# A minibinder at the surface of a bacterial DOPA 4,5-dioxygenase

The starting design is a helical minibinder of 91 residues with no well-defined seat on its target, a bacterial protein of the DOPA 4,5-dioxygenase family. All structures and effects described here are computed predictions, and real binding may differ.

Target sequence: MTIENYHAHIYYDDANRHIAEALREEIEQRFVMRMGRWREKPVGPHPQAMFQVAFENDVFARIVPWLLINRRGLDILIHPNTGSSLGDHTDHAIWLGNKLRLRLDELDNAS

Starting binder: SSNMTEEERALVDALREIVKKQEGLSERQRRVLLRALEDPDGKKAVRLVFSGIDDSIFDGIKEAIEEEYGGTPAEKAFLRISKEDDREFTQ

Co-folded model of the target and the binder:
Amino acid sequence: MTIENYHAHIYYDDANRHIAEALREEIEQRFVMRMGRWREKPVGPHPQAMFQVAFENDVFARIVPWLLINRRGLDILIHPNTGSSLGDHTDHAIWLGNKLRLRLDELDNAS
Amino acid sequence: SSNMTEEERALVDALREIVKKQEGLSERQRRVLLRALEDPDGKKAVRLVFSGIDDSIFDGIKEAIEEEYGGTPAEKAFLRISKEDDREFTQ
Repeated sequence: MTIENYHAHIYYDDANRHIAEALREEIEQRFVMRMGRWREKPVGPHPQAMFQVAFENDVFARIVPWLLINRRGLDILIHPNTGSSLGDHTDHAIWLGNKLRLRLDELDNAS
Repeated sequence: SSNMTEEERALVDALREIVKKQEGLSERQRRVLLRALEDPDGKKAVRLVFSGIDDSIFDGIKEAIEEEYGGTPAEKAFLRISKEDDREFTQ
């Protein structure tokens, strides 16, 4: 089993969207990553609004500790991409803040 | 490389026109998106625009593509790149 890269999902709601905006901007300034667009409605396994940050393995040791300290109360899912989508969202997942109930039946097994 | 396919060029040109008039964008957002569309890598330019907007604005752009560029190379590129973006950024 090989880790190809990682995703971080930063969850937010209407009350703290402005916090998510500030955090997203800092992530873009500080790290090499690929930024997904704002998902204001649940998509895939995600139960609420979020945006995704995709980053390579060599960014992990910088971005993860930074997110832990700077998440400003937002809940964050960090998971590897190994080819086992279910495992990546369960056994392999890191949660910063509250663990959310993912919609696991919505996972795209083809990806 | 910075190569741009004919379909990607068509989409970049279409997005430039749509972003210039798209409702719901602040003046700052509009400037950022138009600058992203200056990237010589057409696929990267399009993905930068996608990352800079929310679903509401994305849906507005999709509607404009369907209405103004339906059946064109621009629409073909939009659908392809949108699918790739969704696969990468929803799980």

Each mutant is made from the template, the best design so far, and is compared with it. Substitutions are always in the binder.

## Helices 3 and 4 and their connecting loop

The first mutant combines F to Q at position 50 with F to K at position 58, and predicted binding is reduced. Helices 3 and 4 each trade an aromatic ring for a polar side chain. Neither design docks reliably, so contacts cannot explain the loss. Both phenylalanines stay.

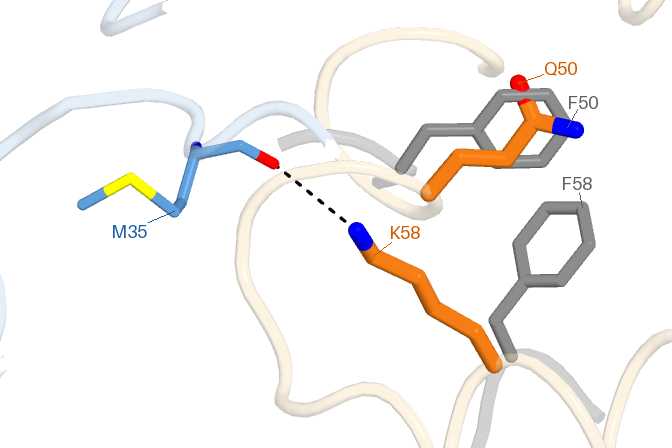
F to Q at position 50 and F to K at position 58 near target M35, with the old binder laid onto the new pose, old side chains gray, new ones orange and target residues blue. These views use one predicted model apiece and draw its polar contacts as dashes; the text follows the consensus of the predictions, so the two can differ.

I to Y at position 53, in the connecting loop, is also expected to reduce affinity. The binder's placement remains uncertain with the larger aromatic side chain, leaving the cause unclear, and the starting design remains the template.

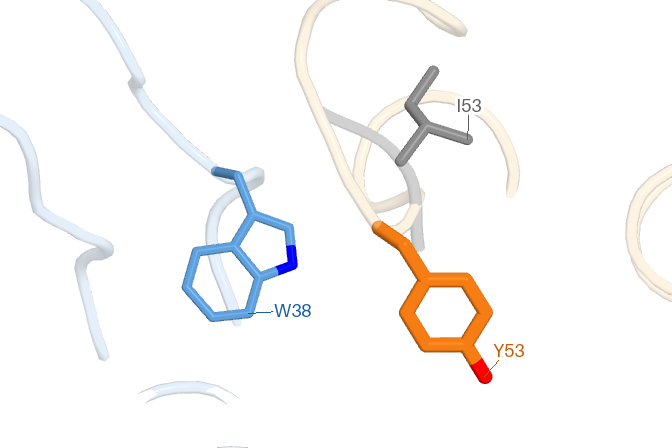
I to Y at position 53, with target W38.

## The binder's C-terminus

With Q to Y at position 91, predicted binding is improved. The binder now takes a definite position: its terminal tyrosine rests against target P45, L107 and A110, while its backbone hydrogen-bonds to target H79 and H89. An aromatic ring probably suits this nonpolar patch better than a flexible amide does. This mutant becomes the template.

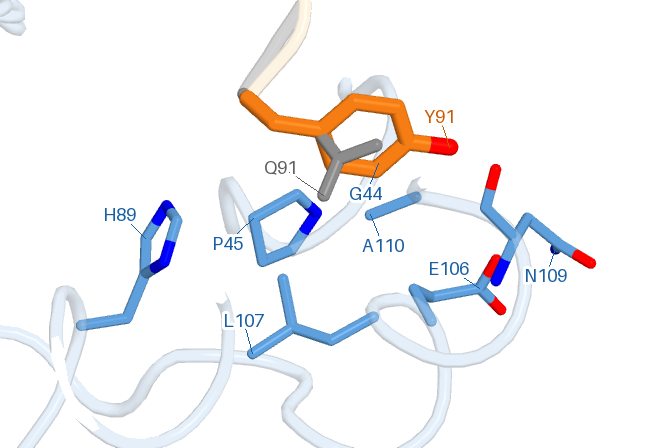
Q to Y at position 91, with target residues including P45, H89, L107 and A110.

F to W at position 89, in helix 5, is expected to reduce affinity sharply. The phenylalanine lies against target R34, M35, G36 and Q52, with a backbone hydrogen bond to target R39. With tryptophan, no reliable docking remains, suggesting that the larger ring fits this site poorly. F89 is retained.

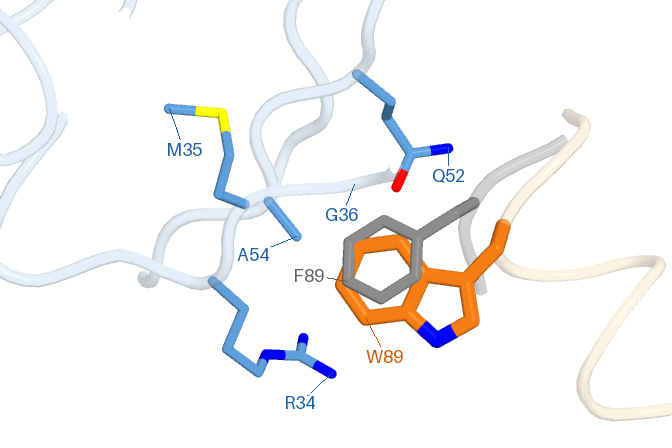
F to W at position 89, with target R34, M35, G36, Q52 and A54.

## Along the target loop from R37 to E40

Predicted binding is greatly reduced by D to W at position 55, in helix 4. The aspartate forms salt bridges with target R37 and R39, and its backbone pairs with that of target W38. The mutant has no settled placement, plausibly because a bulky neutral ring cannot replace a carboxylate beside these arginines. D55 stays.

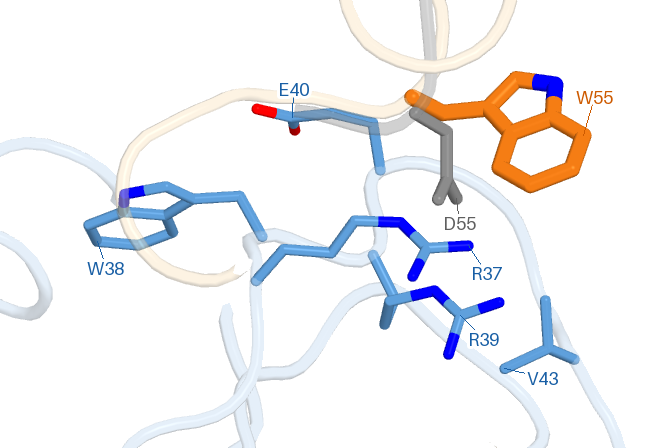
D to W at position 55, with the mutant laid onto the template's pose beside target R37, W38, R39, E40 and V43.

Together, D to T at position 54 and S to D at position 56 are expected to enhance affinity. Binder D54 holds a negative charge near target E40, whereas threonine nestles against target W38 and E40. The backbone of binder Y91 also gains a hydrogen bond to target H9. Relief of repulsion may contribute, but the new D56 itself lies near target E40, where serine makes no lasting contact. Neither substitution can be credited alone, and both are carried forward.

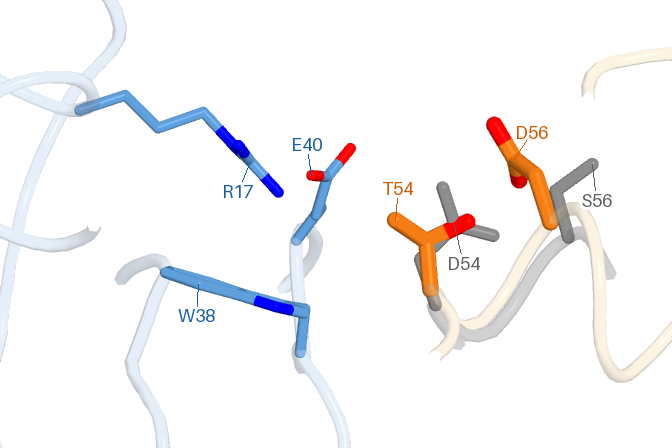
D to T at position 54 and S to D at position 56, with target R17, W38 and E40.

For I to A at position 53, predicted binding is reduced. Either residue makes the same main-chain hydrogen bond with target W38. Nearby, binder D55 loses its packing against target R39 but gains a hydrogen bond to the backbone of target E40. This exchange offers no clear explanation, and the template is unchanged.

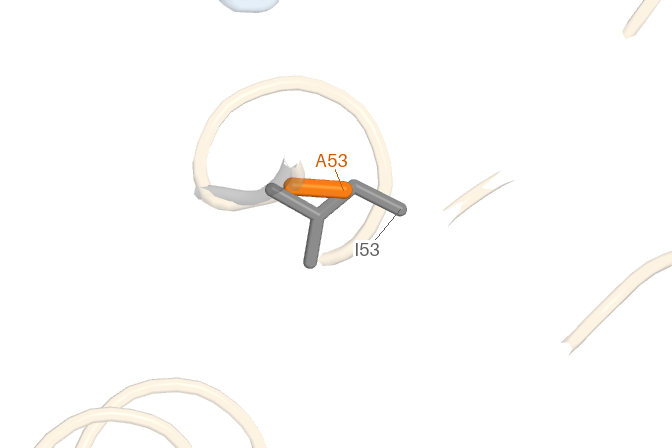
I to A at position 53, with no target residue close enough to be drawn.

## Helix 1 and the margins of the interface

D to E at position 13 leaves predicted binding essentially unchanged. Neither acid makes a persistent contact with the target from helix 1, so the extra methylene probably matters little. The template keeps D13.

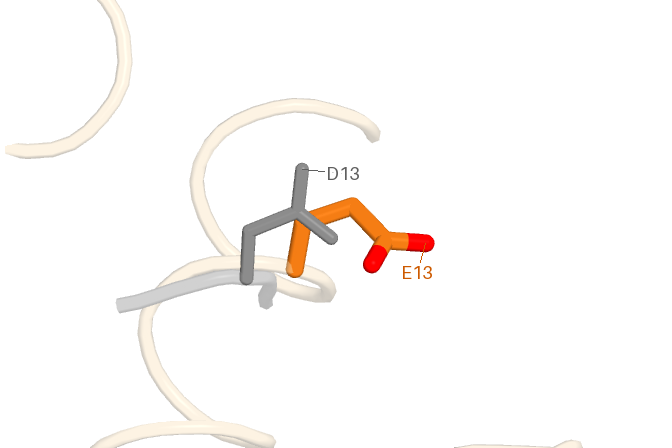
D to E at position 13, with no target residue close enough to be drawn.

The next mutant carries G to A at position 52, I to A at position 53, S to A at position 82 and T to R at position 90, and it is expected to enhance affinity. Binder A52 now grazes target R24 and W38, A53 preserves the backbone pairing, and position 82 stays out of contact. Alanine may stabilize helices 3 and 5, since it favors helical structure more than glycine or serine does.

At position 90, threonine's hydrogen bonds to target R39 and H46 and its contact with target V43 give way to arginine lying against target S111. Binder F89 and Y91 gain packing with target A54 and G44, respectively, while backbone hydrogen bonds from binder E88 to target Q52 and from binder F89 to target R39 disappear. All four substitutions enter the template. The gain belongs to the set, especially as A53 alone is unfavorable.

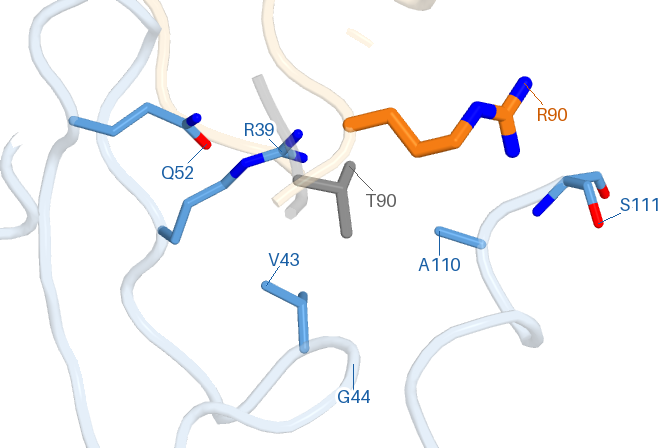
T to R at position 90, with target R39, V43, G44, Q52, A110 and S111.

## The terminal residue and the face of helix 3

Combining E to K at position 84 with Y to R at position 91 greatly reduces predicted binding. Position 84 has no lasting target contact in either form. Binder R91 reaches target N81 and keeps the backbone hydrogen bond to target H9, but lacks tyrosine's packing against target G44, P45, L107 and A110 and its backbone bonds to target H7, H79 and H89. Leaving the nonpolar patch is a likely cause, although the charge reversal at 84 may contribute. Neither substitution is kept.

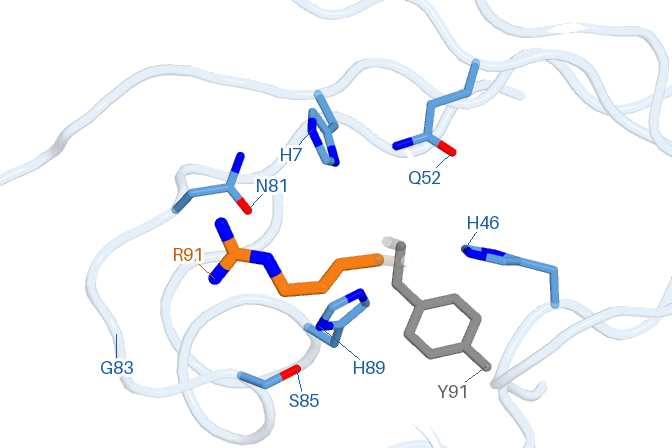
Y to R at position 91, with target residues including H7, H46, N81 and H89.

S to D at position 51 with T to S at position 54 is expected to reduce affinity markedly. In the template, S51 hydrogen-bonds to target R24 and to the backbone of target M35, and T54 leans on target W38 and E40. The mutant no longer docks in a defined way and is set aside. Aspartate cannot donate a hydrogen bond as the serine hydroxyl can, and serine lacks threonine's methyl group; either difference could matter.

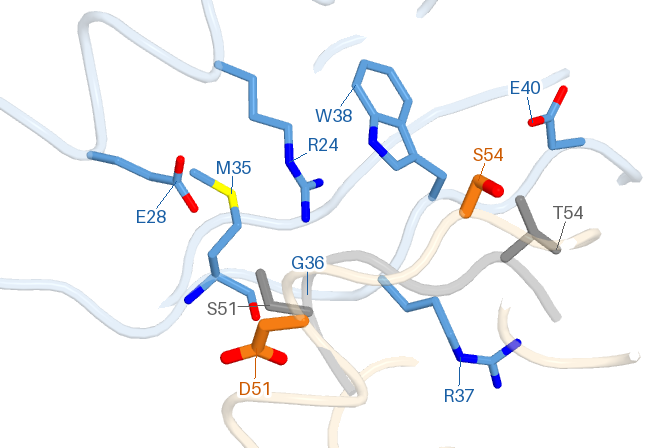
S to D at position 51 and T to S at position 54, with target residues including R24, M35, W38 and E40.

R to F at position 47 improves predicted binding. The arginine only brushes target R34, a like charge, whereas phenylalanine packs against it, probably offering a more compatible surface. Target R34 also switches its salt bridge from binder E88 to D85. Binder E88 gains a hydrogen bond to target H7 and F89 regains its backbone bond to target R39, although Y91 loses those to target H79 and H89. This mutant becomes the template.

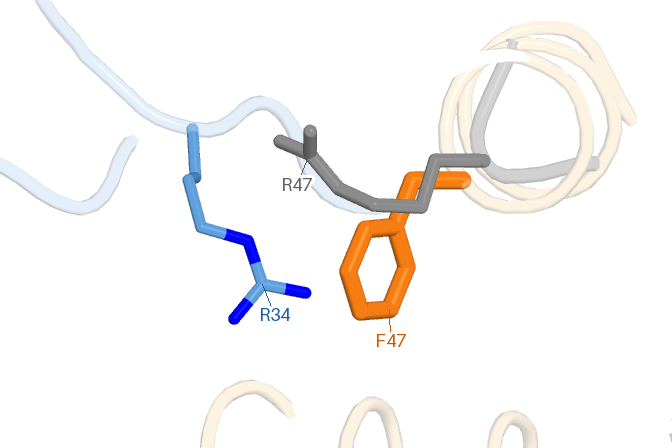
R to F at position 47, with target R34.

## The loop at target W38 and the end of helix 5

With G to A at position 42 and T to R at position 54, predicted binding is strongly reduced. Position 42 stays clear of the target. Binder R54 forms a salt bridge with target E40 but loses threonine's contact with target W38. Binder A53 and D55 also lose their backbone pairing with target W38, and S51 its bond to the backbone of target M35. The new ion pair apparently cannot compensate for a disturbed main chain, and the template stands.

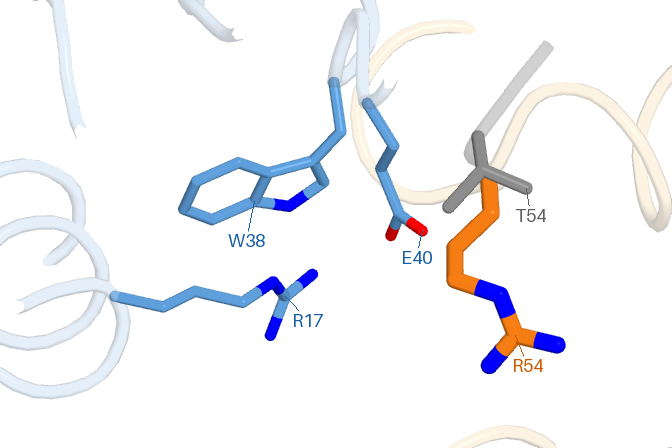
T to R at position 54, with target R17, W38 and E40.

D to N at position 56 together with F to W at position 89 is expected to reduce affinity greatly. Neither residue at 56 holds a steady target contact here. Tryptophan covers phenylalanine's site and adds target V53, but the backbone bond to target R39 is lost. Binder R90 also loses its hydrogen bond to target A110, while Y91 gains one to target H9. The earlier result for W89 alone points to ring size as the likely problem. The pair is discarded.

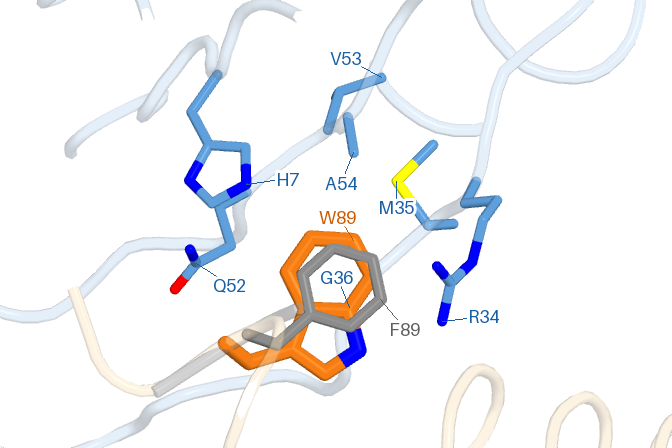
F to W at position 89, with target residues including R34, M35, G36, Q52, V53 and A54.

A mutant with T to Y at position 54, F to Q at position 89, R to S at position 90 and Y to L at position 91 shows greatly reduced predicted binding. It removes the rings that lie against target R34 to G36 and target P45 and L107, along with the arginine that bonds to target A110, and adds bulk beside target W38. No dependable pose remains, so individual effects cannot be separated. None of these substitutions is retained.

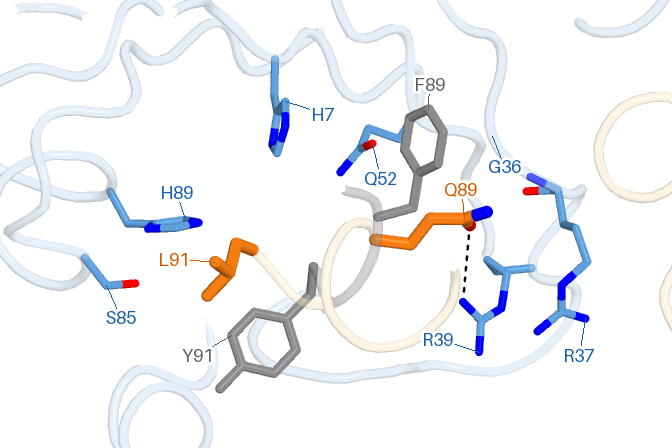
Y to L at position 91 and F to Q at position 89, with target residues including H7, G36, R39, Q52 and H89.

E to D at position 88 with R to V at position 90 is likewise expected to reduce affinity sharply. Binder E88 hydrogen-bonds to target N5 and H7, and R90 to the backbone of target A110. The mutant's placement is uncertain. Aspartate may be too short to reach the same partners, and valine's side chain cannot form hydrogen bonds. The template is kept.

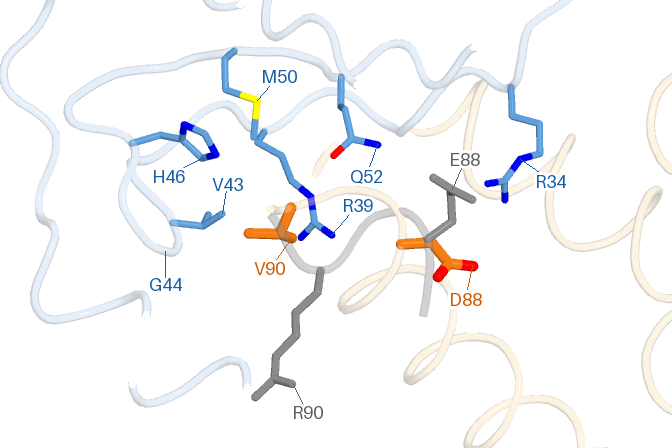
E to D at position 88 and R to V at position 90, with target residues including R34, R39, V43, H46 and Q52.

## The interface as a whole

The best design is the template that acquires F47, and it also carries A52, A53, T54, D56, A82, R90 and Y91. Its interface is confidently modelled, and its predicted binding is greatly improved over the start.

Final binder: SSNMTEEERALVDALREIVKKQEGLSERQRRVLLRALEDPDGKKAVFLVFSAATDDIFDGIKEAIEEEYGGTPAEKAFLRIAKEDDREFRY

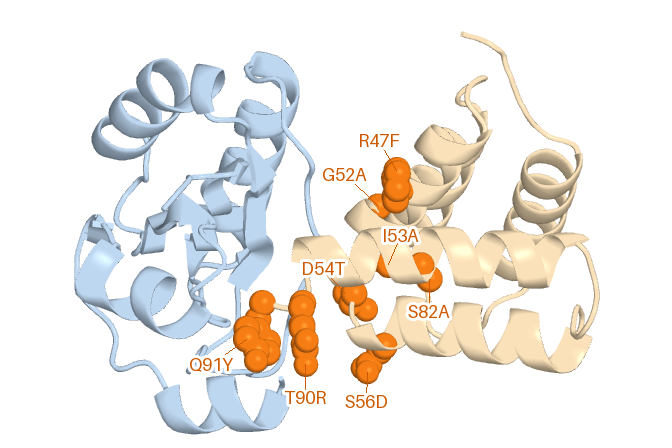
The final complex, with the target pale blue, the binder pale orange and side chains that differ from the start shown as orange spheres.

The predictions favor a binder that holds this target in two regions. The first follows the target loop from R34 to E40. Here the binder offers phenylalanines at 47 and 58 against target R34 and R37, a small hydroxyl at 51, a compact neutral threonine at 54, and an acid at 55 for target R37 and R39. The backbones of binder residues 53 and 55 pair with target W38.

The second region is the binder's C-terminal end. The favored arrangement has an acid at 85 for target R34 and R37, glutamate at 88 reaching target N5 and H7, phenylalanine at 89, arginine at 90 beside target A110, and tyrosine at 91 on the patch around target P45 and L107.

The predictions most clearly disfavor tryptophan at 55 or 89. Less directly, the combined substitutions argue against removing the terminal aromatic rings, shortening the acid at 88, or gaining a salt bridge at the cost of backbone pairing.